Nanobody substitutions against a DUF433 protein

The target is a DUF433 domain-containing protein from unclassified Halobacteriales.

Target sequence: MARSETDGRPIVRTEGTLGGDPRIEGTRIGVHHVVYPILEGEYSIEHMVTVTYPDLSERDVLSALAYYIEHREEVDRVRRENDRVPENAITGPEDLPPELRSE

Starting nanobody, numbered sequentially along the chain: QVQLQESGGGLVQAGGSLRLSCAASGNIDSRHLMGWYRQAPGKEREFVAGILLNGITVYADSVKGRFTISRDNAKNTVYLQMNSLKPEDTAVYYCAVLRLFPESPGERKDYWGQGTQVTVSS

Nothing here comes from a binding measurement; every structure and outcome is predicted.

1. Q: The binder's L52, in CDR2, rests against target L39. Does L52A weaken binding? A: No, predicted binding looks unaffected, and the starting sequence stays as the working design. Alanine hardly reaches L39, and binder V58 leaves target I69. However, binder N54 gains a hydrogen bond to the backbone of target I38, and binder I56 packs against that residue, which may offset the losses.

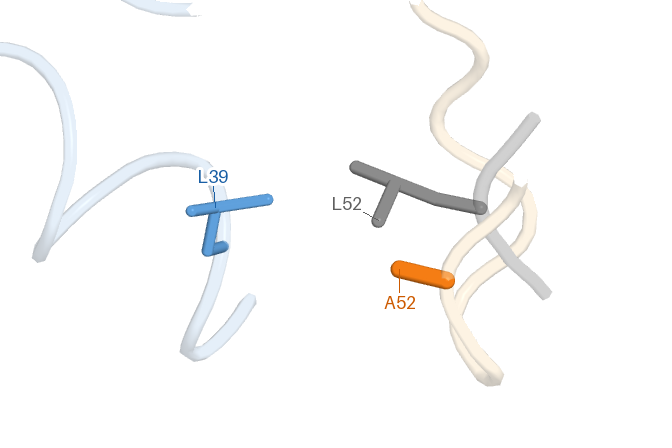
L52A beside target L39, with the old side chain in gray, the new one in orange and the target in blue. Only one of the repeated predictions is pictured each time, with dashes for its possible hydrogen bonds; the text goes by what most predictions agree on, which may be fewer bonds.

2. Q: In CDR3, R99 makes a backbone hydrogen bond with target R72, and L100 lies against target L39 and Y68. Does R99L + L100Q favour binding or disfavour it? A: It strongly disfavours predicted binding and is dropped. No reliable bound arrangement emerges. A polar glutamine may suit the hydrophobic patch poorly, although the effects of the two substitutions cannot be separated.

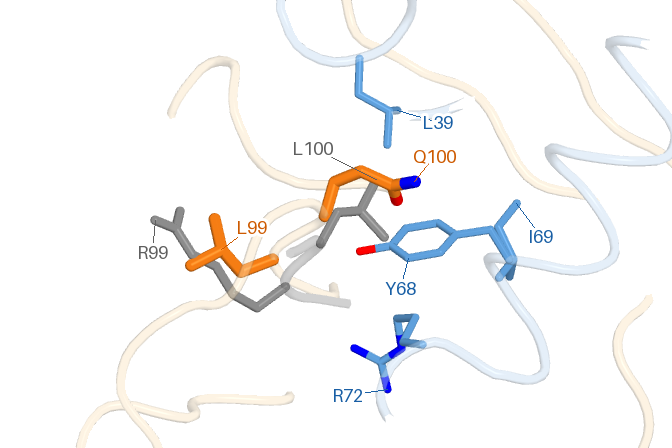
R99L + L100Q laid onto the working design's pose, with target L39, Y68, I69 and R72.

3. Q: CDR3's F101 packs against target Y36, L39 and E40, with a backbone hydrogen bond to Y68. Binder R108 lies along the like-charged target R72 and forms a salt bridge with target D76, while binder D110 pairs with R72. Should F101L + R108I + D110R go into the affinity-maturation round? A: No; it seems to undermine predicted binding severely, leaving the nanobody's placement uncertain. Removing the ring, losing the salt bridges and setting a positive charge opposite R72 could each contribute.

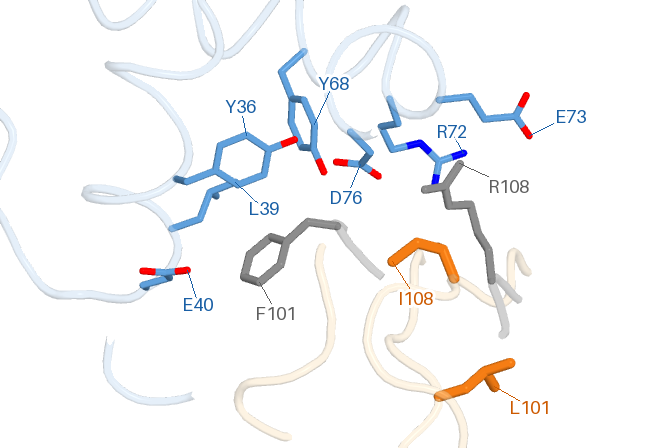
F101L and R108I overlaid on the working design's pose, with target Y36, L39, E40, Y68, R72, E73 and D76.

4. Q: CDR3's P102 only grazes target D76 and R80, while its neighbours E103 and G106 have no lasting target contact. Does P102V + E103R + G106S weaken binding? A: No, modelled binding is about the same, and the set is not kept. V102 makes backbone hydrogen bonds with D76 and R80, R103 makes one with R80, and S106 stays clear. A positive side chain near R80 might cancel any benefit.

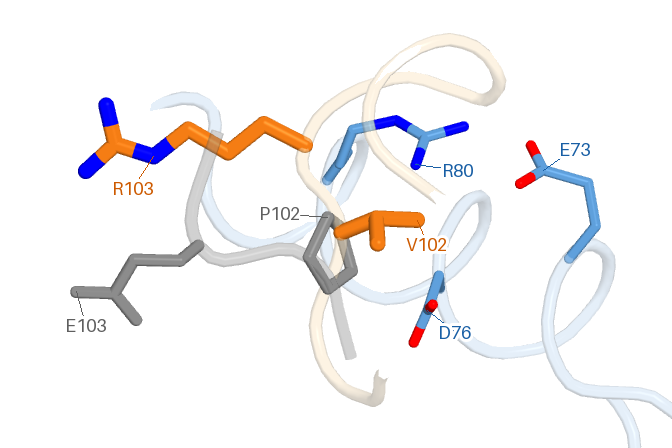
P102V and E103R with target E73, D76 and R80.

5. Q: Binder S30 in CDR1 brushes target L39, L52 packs against it, and F101 contacts target Y36, L39, E40 and Y68. Does S30Q + L52K + F101V favour binding or disfavour it? A: It is predicted to disfavour binding heavily and is discarded. The complex cannot be modelled with confidence. Plausible causes are a charged lysine beside hydrophobic L39 and a valine too short to replace the ring.

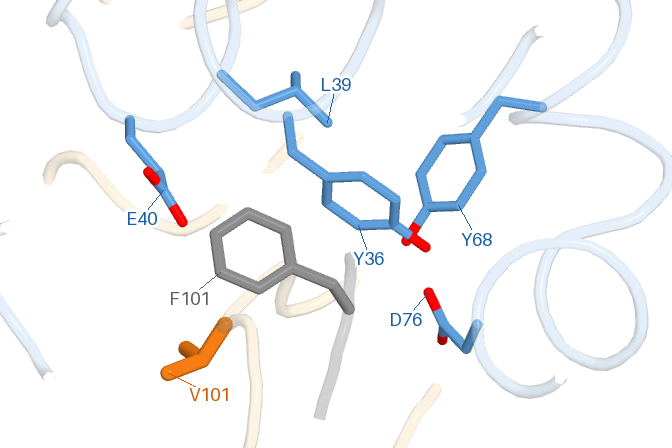
F101V placed on the working design's pose, with target Y36, L39, E40, Y68 and D76.

6. Q: The binder's L100 sits against target L39 and Y68. Should L100F go into the affinity-maturation round? A: Optional; predicted binding seems unaffected, so leucine stays. Phenylalanine covers the same residues, but binder F101 loses its packing on L39, and binder D61 approaches the like-charged target D7. The larger hydrophobic side chain apparently fits without adding anything overall.

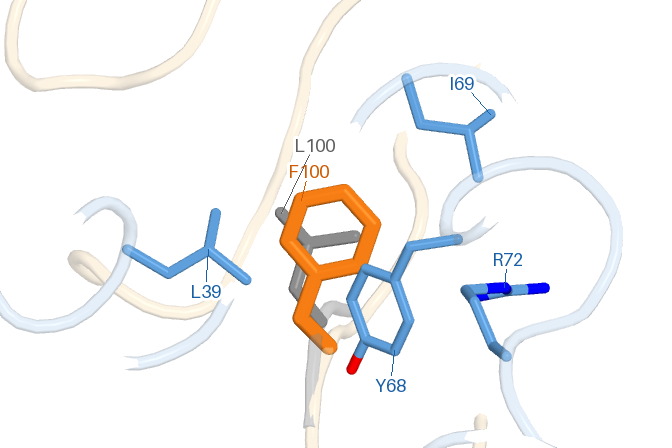
L100F with target L39, Y68, I69 and R72.

7. Q: Binder L52 still packs against target L39. Does L52I weaken binding? A: Yes, the prediction is that it does, and leucine is retained. Isoleucine packs against target L65 instead. Since alanine is tolerated in step 1, lost contact with L39 is an incomplete explanation. Isoleucine branches close to the backbone, and that shape may fit awkwardly here.

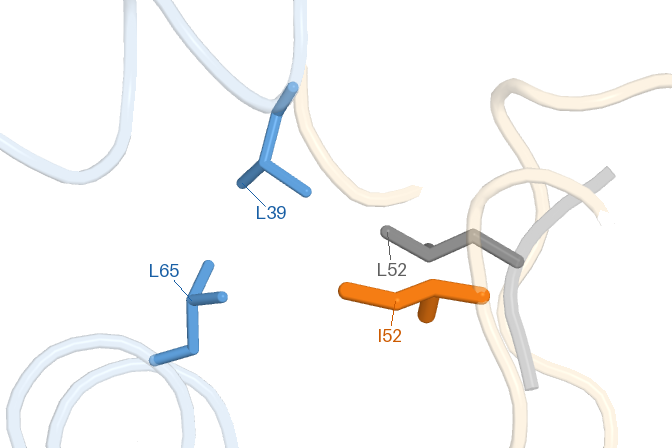
L52I with target L39 and L65.

8. Q: In CDR1, R31 has no persistent target contact and L33 rests on target I69; CDR3's L100 meets target L39 and Y68. Does R31K + L33K + L100W favour binding or disfavour it? A: It sharply disfavours computed binding and is set aside. No dependable docked structure results. Burying lysine against I69 would probably be costly, and tryptophan may overfill a site that accepts phenylalanine.

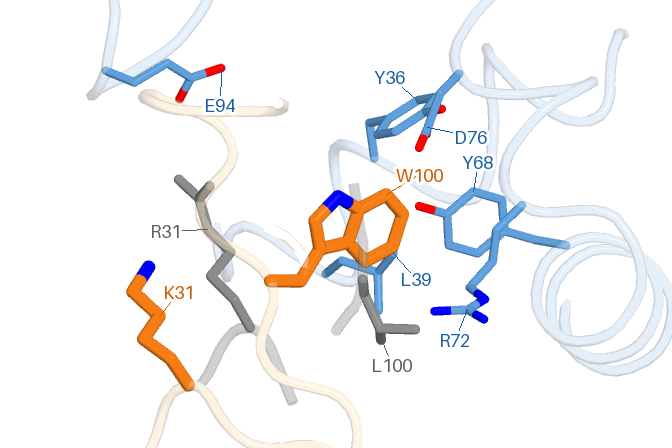
R31K and L100W superimposed on the working design's pose, with target Y36, L39, Y68, R72, D76 and E94.

9. Q: CDR2's V58 packs against target A66 and I69, and CDR3's F101 contacts target Y36, L39, E40 and Y68. Should V58I + F101Y go into the affinity-maturation round? A: Yes; it seems to boost predicted binding, and the pair enters the working design. I58 keeps valine's contacts and also reaches target L65, while Y101 preserves those of phenylalanine. Fuller coverage of the hydrophobic helix face is a likely reason, but neither substitution is tested alone.

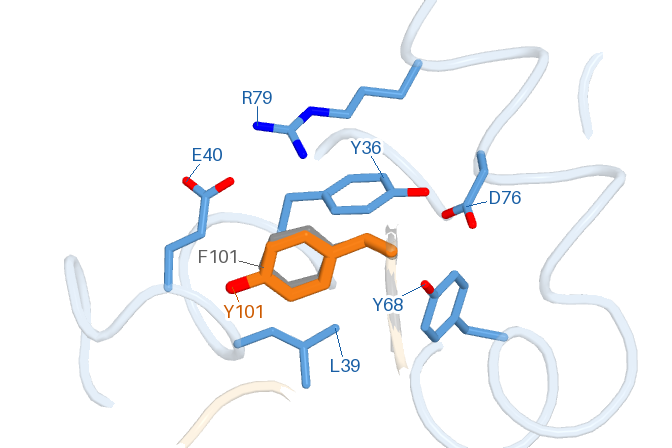
F101Y with target Y36, L39, E40, Y68, D76 and R79.

10. Q: CDR1's H32 has no stable target contact, CDR2's T57 skims target L62, and CDR3's P102 grazes target D76. Does H32Y + T57A + P102V weaken binding? A: No, it strengthens predicted binding, and all three are carried forward. Y32 and A57 engage the target no more than before, but V102 makes backbone hydrogen bonds with target D76 and R80. Binder P105 now packs against target E73, and binder R108 forms a salt bridge with it. Replacing proline frees a backbone NH and may let the loop settle against the helix. Still, P102V brings no net gain with different partners in step 4, so the credit is shared.

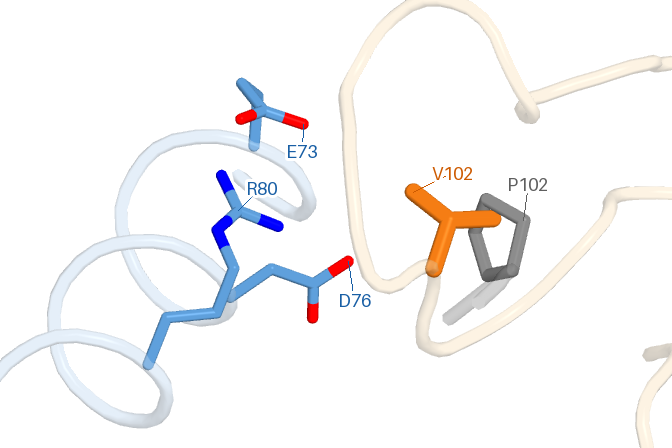
P102V with target E73, D76 and R80.

11. Q: Binder V102 now makes backbone hydrogen bonds with target D76 and R80. Does V102Y favour binding or disfavour it? A: It greatly disfavours modelled binding, so valine stays. Tyrosine only brushes target E73, D76 and R80, the hydrogen bonds disappear, and the nanobody shifts. Binder I58 loses target I69, and binder Y101 loses a contact it has acquired with target R79. The ring is probably too bulky to let the backbone lie close to the helix.

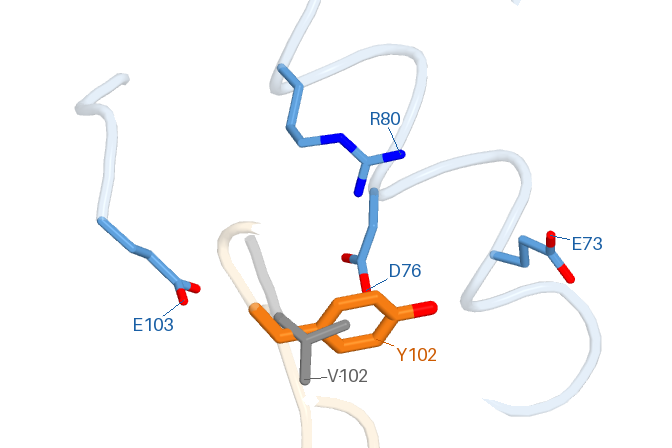
V102Y with the target's E73, D76, R80 and E103.

12. Q: CDR3's K109 makes no sustained contact with the target. Should K109E go into the affinity-maturation round? A: Yes; it seems to improve predicted binding and joins the working design. Glutamate also stays off the target, and the only new encounter puts framework K64 near the like-charged target R59. The contacts do not explain the gain.

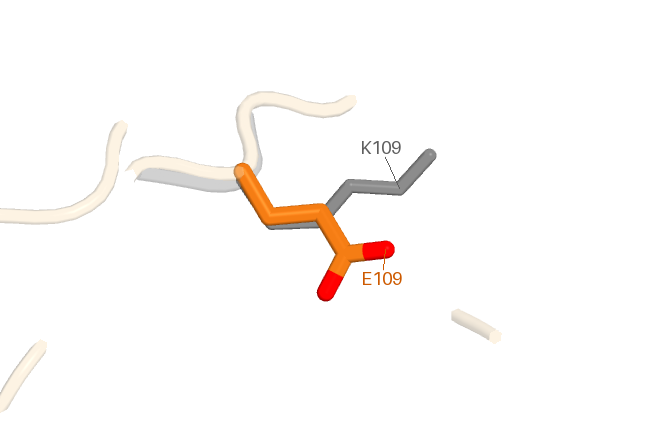
K109E, with no target residue close enough to be drawn.

13. Q: Binder I58 covers target L65, A66 and I69. Binder R108 lies along target R72 and near R80, forming salt bridges with E73 and D76. Does I58K + R108H weaken binding? A: Yes, drastically in the prediction, and the pair is rejected. No trustworthy binding position is found. Lysine brings charge to a hydrophobic patch, while the shorter, mostly neutral histidine is unlikely to sustain the salt bridges. Either could be responsible.

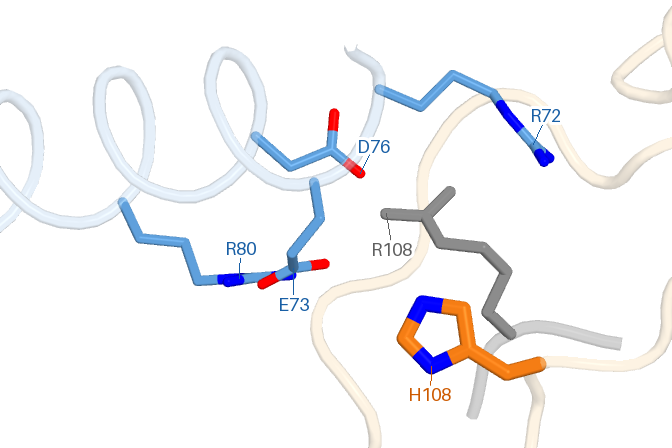
R108H set onto the working design's pose, with target R72, E73, D76 and R80.

14. Q: Binder R99 retains its backbone hydrogen bond with target R72, while L100 now only lightly touches target L39, Y68 and D76. Does R99E + L100K favour binding or disfavour it? A: It disfavours predicted binding and is not adopted. E99 keeps the bond to R72. K100 packs against L39, hydrogen-bonds to its backbone and makes a backbone hydrogen bond with Y68. These added contacts do not account for the decline; partly burying lysine's charge may cost more than they return.

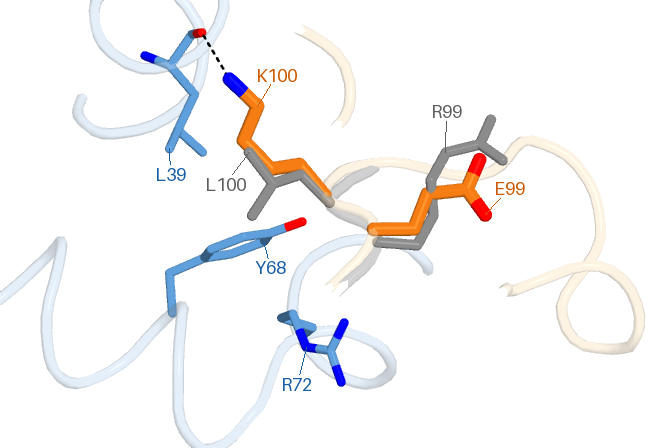
R99E + L100K with target L39, Y68 and R72.

15. Q: Binder Y101 now packs against target Y36, D76, R79 and R80, with a backbone hydrogen bond to Y68. Should Y101W go into the affinity-maturation round? A: Optional; computed binding is essentially unchanged, so tyrosine remains. Tryptophan keeps the same contacts, binder L100 regains its packing on Y68, and binder K64 moves away from target R59. The site appears to accommodate different aromatic rings without rewarding extra size.

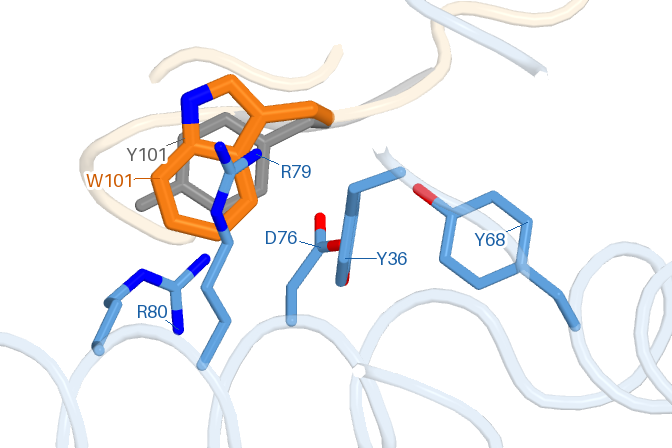
Y101W with target Y36, Y68, D76, R79 and R80.

16. Q: Binder L100 grazes target L39, Y68 and D76; Y101 contacts target Y36, Y68, D76, R79 and R80; and binder E103 makes a backbone hydrogen bond with R80. Does L100Q + Y101N + E103D weaken binding? A: Yes, predicted binding falls steeply, and the working design stands. The nanobody changes position, and although Q100 packs against L39, neither N101 nor D103 holds on to the target. Losing the aromatic anchor is a plausible cause, though it is not isolated.

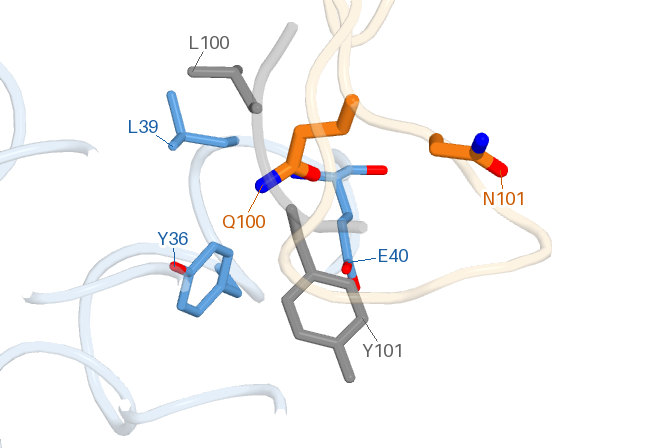
L100Q and Y101N, with the previous binder laid onto the new pose, beside target Y36, L39 and E40.

The best design overall comes from step 12 and carries H32Y + T57A + V58I + F101Y + P102V + K109E. It is predicted to bind far better than the starting nanobody, with a confidently modelled interface.

Final sequence: QVQLQESGGGLVQAGGSLRLSCAASGNIDSRYLMGWYRQAPGKEREFVAGILLNGIAIYADSVKGRFTISRDNAKNTVYLQMNSLKPEDTAVYYCAVLRLYVESPGEREDYWGQGTQVTVSS

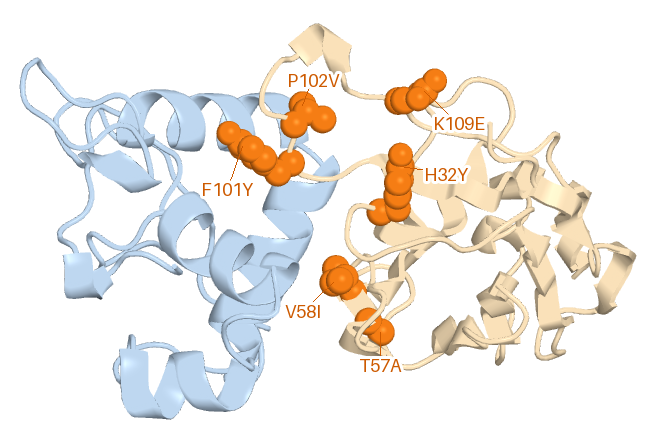
The whole final complex, with the target in pale blue, the binder in pale orange and the side chains that differ from the start as orange spheres.

Against this largely helical site, the predictions favour hydrophobic coverage of target L65, A66 and I69, supplied by binder L33, F47 and I58. Binder L52 and I56 extend it to target L39 and I45. Position 52 tolerates alanine but fares worse with isoleucine, and position 100 accepts leucine or phenylalanine.

In CDR3, they favour an aromatic ring at 101 against target Y36, D76, R79 and R80, and a compact residue such as valine at 102, allowing backbone hydrogen bonds with D76 and R80. Binder R108 complements target E73 and D76, while binder L98, the backbone bond at 99 and the acidic D110 engage target R72. Glutamate at 109 is favoured for reasons that remain unclear.

The predictions argue directly against tyrosine at 102. They also discourage lysine at the hydrophobic positions 33, 52, 58 and 100, non-aromatic residues at 101, and removal of the salt bridges at 108 and 110, although those warnings all rest on combined substitutions.